The target is the NADH:ubiquinone oxidoreductase intermediate-associated protein 30 domain-containing protein from Puccinia.

Target sequence: MIVTHPGLCLFLFSIQLASLAPASLDIRRSNAPVVDDGQAENQDRAGTIKPFLVIFGSANRAWNTENWTEVSDTVRGGQSKAMLKYLDRSDRTAGVSLEGMLDTKTLGGAGFASQVYRHPISLPMADRYSAFFLEVEPVEEGHQGLVRTFTFGARDRPLGSPNESALTYQFDFQLPALVTVQRDSASTKLDQLVRISIPFNKLVPTFRGRPKSDEKPFDPHQITQISFMARSFFNHQSGPFLLNIRRLGLE

Starting nanobody, numbered sequentially: QVQLQESGGGLVQAGESLRLSCAASGGTSSLYSMGWFRQAPGKEREFVASINLKSGAAYAMDFVKGRFTISRDNSKNTLYLQMNSLKPEDTAVYYCAASLSPYAHVYEGGYNYWGQGTQVTVSS

Nothing here was measured: all structures and outcomes come from computational prediction.

What happens when the starting binder receives Y59->F in CDR2 and Y103->L in CDR3?

Result: Predicted binding is stronger, and this design becomes the template for further substitutions. F59 gives up a hydrogen bond to the target's D191 backbone but keeps P138, L178 and V194 and adds Q192. L103 trades target E135 and R247 for L190, retaining R195. Both sites may suit nonpolar side chains, though their effects cannot be separated.

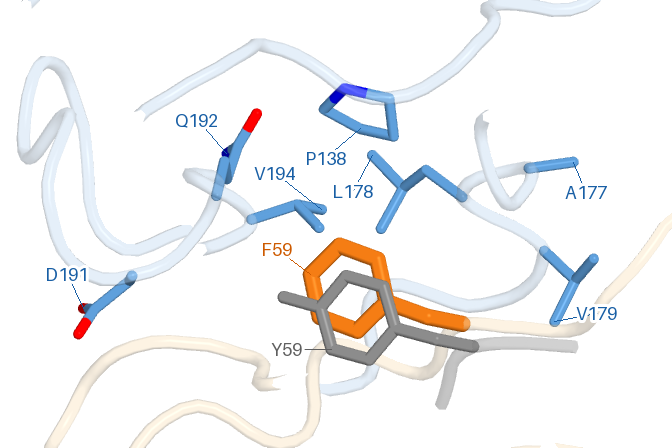
Y59->F near target P138, L178 and V194, with the old side chain gray, the new one orange and the target blue. The close-ups each come from a single predicted structure, whose polar contacts are dashed; the description keeps to bonds found in a majority of the models.

How does the template respond to A57->L in CDR2 with A104->T in CDR3?

Result: The modelled interface improves, and both substitutions are kept. A57 only grazed the target, whereas L57 rests against its L178, S187, D191 and Q192, plausibly filling spare room. T104 keeps the backbone hydrogen bond to target R195 but loses the one to L193.

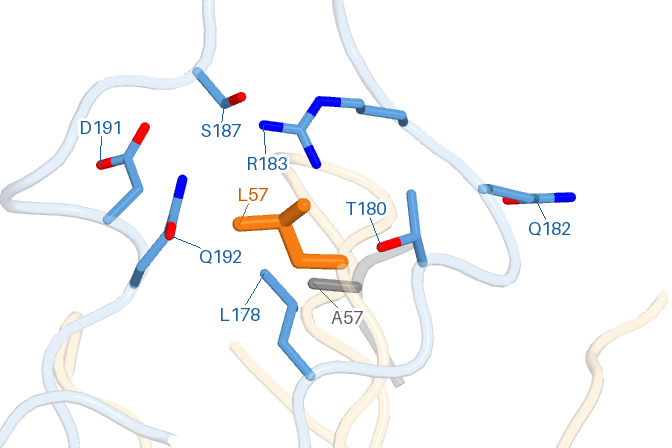
A57->L beside target L178, S187, D191 and Q192.

What follows from S55->D in CDR2 and V106->T in CDR3?

Result: The calculation strongly disfavors the pair, so the template stays. The binder shifts, and D55 loses serine's backbone bond to target D184, perhaps through charge repulsion. T106 still bonds to the target's R195 backbone but no longer packs against V194 and I196, a greasy patch that probably suits a hydroxyl poorly.

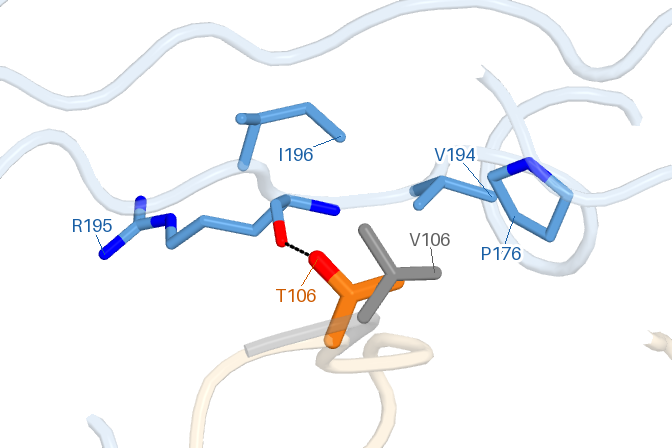
V106->T among target P176, V194, R195 and I196.

What does G56->Y do in CDR2?

Result: Predicted binding is about the same, and the step is not adopted. Glycine's backbone bond to target Q182 disappears, as does binder R72's hydrogen bond to that residue, while the ring merely brushes target T180. The contacts do not explain why these losses cost so little.

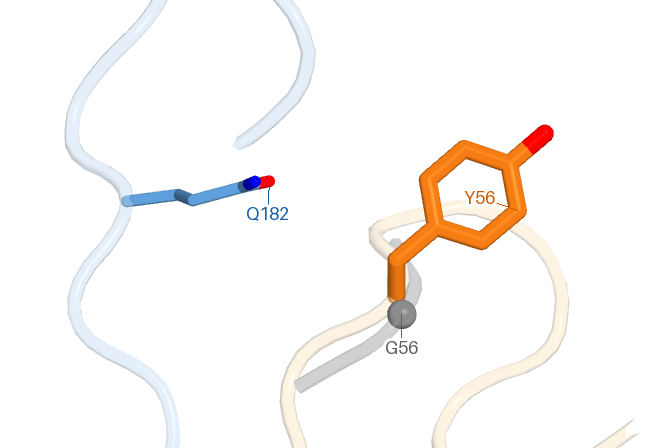
G56->Y near target Q182.

How do S55->T in CDR2 and H105->P in CDR3 fare?

Result: This design ranks higher and becomes the template. In a shifted pose, T55 exchanges the backbone bond to target D184 for packing against S187 and D191. P105 makes less contact with target R195 than histidine did, but binder L103 and Y107 gain contacts along the target's L193 to I196 stretch. Proline may help by stiffening the loop, although no step tests it alone.

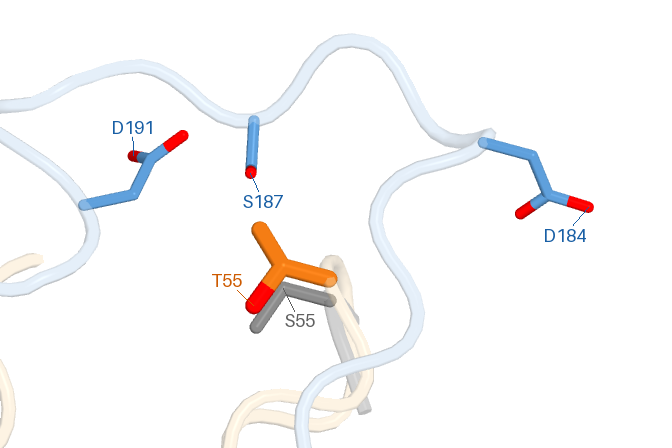
S55->T beside target D184, S187 and D191.

What is the effect of L57->F in CDR2 with N112->S in CDR3?

Result: The modelled interaction gets weaker, and both are dropped. F57 keeps target L178, D191 and Q192 and adds V181, but binder T55 loses target S187, so the ring may crowd its neighbors. Position 112 hardly reaches the target in either form.

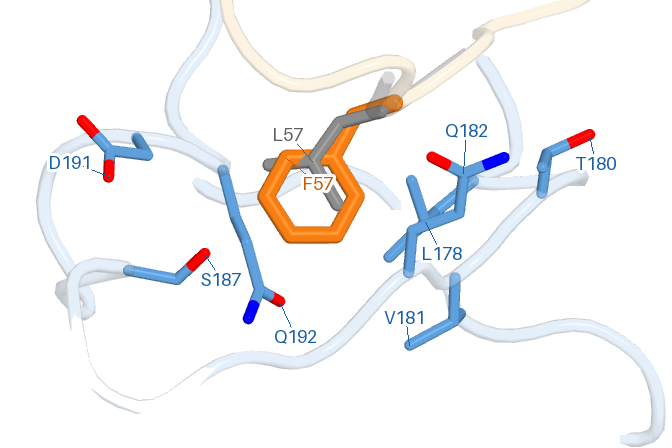
L57->F near target L178, V181, D191 and Q192.

How does F59->L in CDR2 compare with the template?

Result: Predicted binding is weaker, so F59 stays. Leucine still meets target P138, L178 and V194, but exchanges Q192 for P176, while binder L57 slips from target D191 to S187. A flat aromatic ring probably fills this site better than a smaller, branched chain.

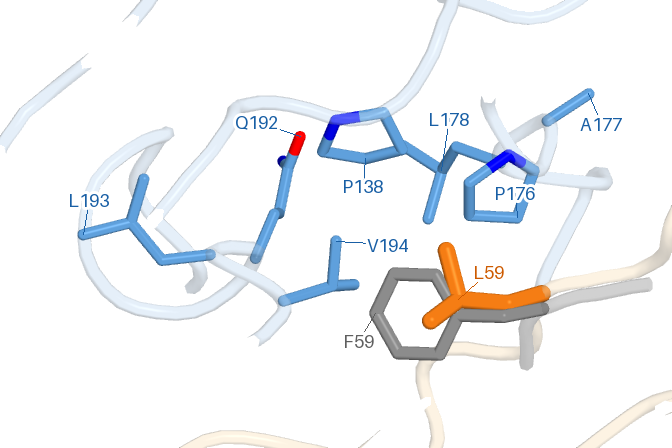
F59->L among target P138, P176, L178, Q192 and V194.

What comes of L57->N and F59->Y, both in CDR2?

Result: The design ranks about level with the template, which is retained. N57 keeps target L178 and replaces packing against D191 and Q192 with a hydrogen bond to the D191 backbone. Y59 preserves phenylalanine's contacts and bonds to the target's Q192 backbone. The new bonds may offset the lost packing.

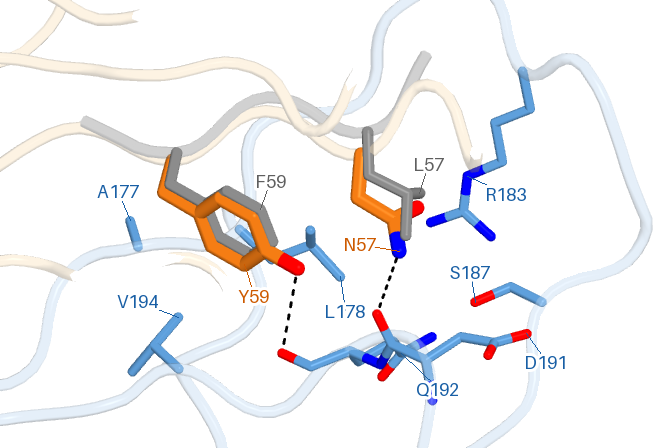
L57->N and F59->Y near target L178, D191, Q192 and V194.

What does the calculation make of L103->M in CDR3?

Result: It favors the substitution, which enters the template. Methionine touches the same target residues as leucine, E135, L193, V194 and R195, so its flexible chain may simply fit them better. Elsewhere, binder K54 gains a backbone hydrogen bond to target S185, L57 reaches S187, and binder K76 forms a salt bridge with D184.

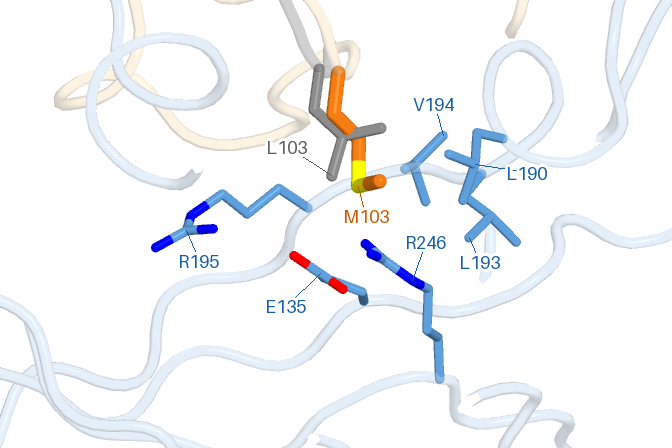
L103->M against target E135, L193, V194 and R195.

What happens with A58->L in CDR2 and M103->Y in CDR3?

Result: The modelled interface deteriorates sharply, and neither is kept. L58 holds the backbone bond to target V179 but loses alanine's contact with V181. Y103 retains only target R195, and binder K76 loses its salt bridge. Tyrosine may be too bulky here, in keeping with the first step, but position 58 could share the blame.

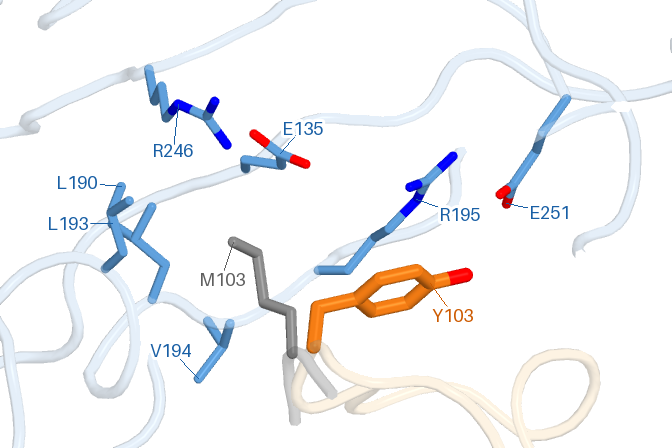
M103->Y near target E135, L193, V194 and R195.

How does the template take A58->P in CDR2 with P105->V in CDR3?

Result: The design ranks far lower and is set aside, with no reliable placement on the target. In the template, A58 bonds to the target's V179 backbone and P105 lightly touches R195. Proline lacks a backbone NH and could disrupt the pairing at 58, while valine could loosen CDR3.

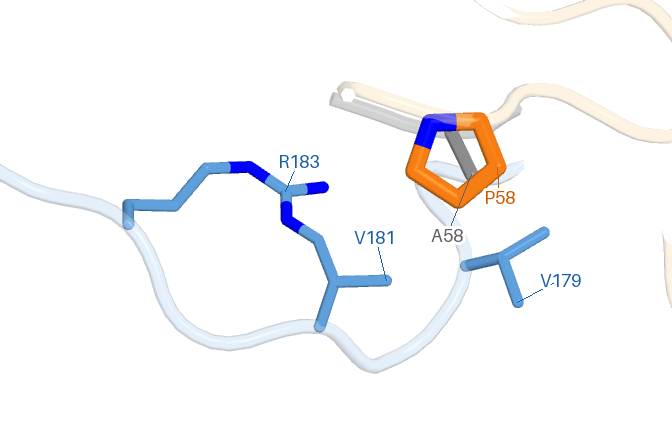
A58->P near target V179, V181 and R183.

What do P102->F and Y107->S do in CDR3?

Result: The modelled interaction is little changed, so the template stands. P102 only skimmed target D44 and R45, whereas F102 lies against R45 and L190. S107 loses tyrosine's contacts with target R195, I196 and E251, but keeps S197 and bonds to its backbone. A gain at one site may mask a loss at the other.

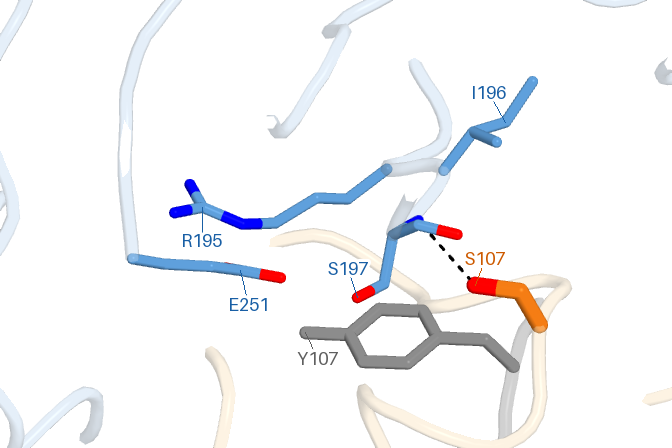
Y107->S near target R195, I196, S197 and E251.

What is the outcome of P102->T and T104->D in CDR3?

Result: Predicted binding is much weaker, and the pair is discarded. The modelled complex is too uncertain to assign new contacts. In the template, P102 lies at the edge of the interface and T104 bonds to the target's R195 backbone. Burying a charge there could be costly, as could losing proline's rigidity.

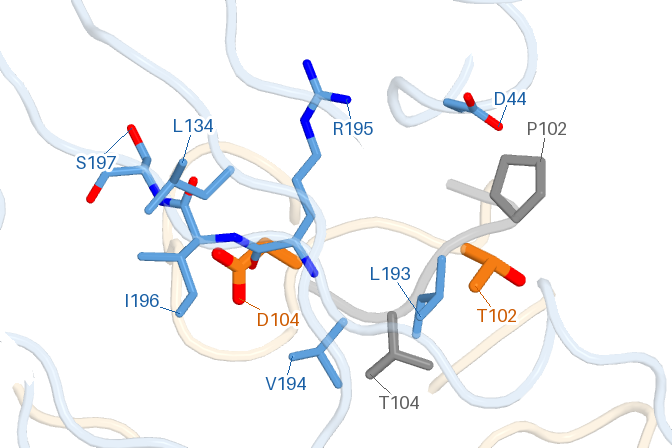
P102->T and T104->D laid onto the template's pose, near target D44, V194 and R195.

How do F59->Y in CDR2 and T104->V in CDR3 compare with the template?

Result: The calculation shows no clear preference, and the template remains. Y59 again adds a bond to the target's Q192 backbone, though binder K54, T55 and L57 each lose a contact. V104 keeps the backbone bond to target R195, suggesting that threonine's hydroxyl is dispensable.

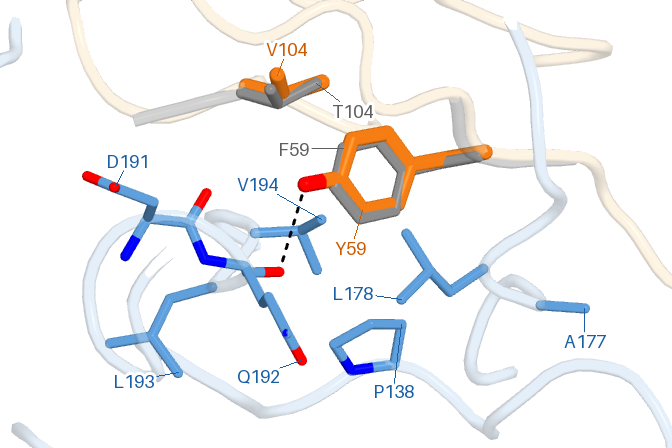
F59->Y and T104->V near target P138, L178, Q192 and V194.

The best design carries S55->T, A57->L, Y59->F, Y103->M, A104->T and H105->P. It ranks far above the start, and its interface is predicted with confidence.

Final sequence: QVQLQESGGGLVQAGESLRLSCAASGGTSSLYSMGWFRQAPGKEREFVASINLKTGLAFAMDFVKGRFTISRDNSKNTLYLQMNSLKPEDTAVYYCAASLSPMTPVYEGGYNYWGQGTQVTVSS

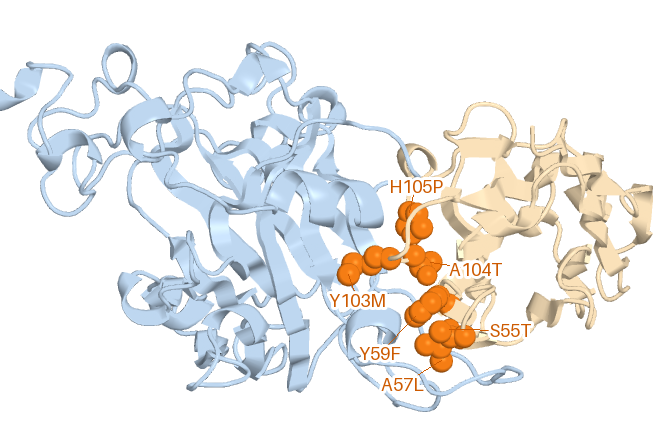
The final complex, with the target pale blue, the binder pale orange and side chains that differ from the start as orange spheres.

The predictions favor a binder that pairs its backbone with two target stretches: binder 58 and 60 with V179 and A177, and binder 104 and 106 with R195. Around these, they favor an aromatic ring at 59 against target P138, L178 and V194, flexible methionine at 103, and nonpolar valine at 106 against target V194 and I196. The best design also has threonine at 55, leucine at 57, alanine at 58, a small uncharged residue at 104 and proline at 105, all tested only in pairs. Its salt bridges join binder E44 to target K202, D62 to R148, and R72 and K76 to D184.

The calculation disfavors leucine at 59. On the less certain evidence of paired substitutions, it also argues against aspartate at 55 or 104, phenylalanine at 57, leucine or proline at 58, tyrosine at 103 and threonine at 106.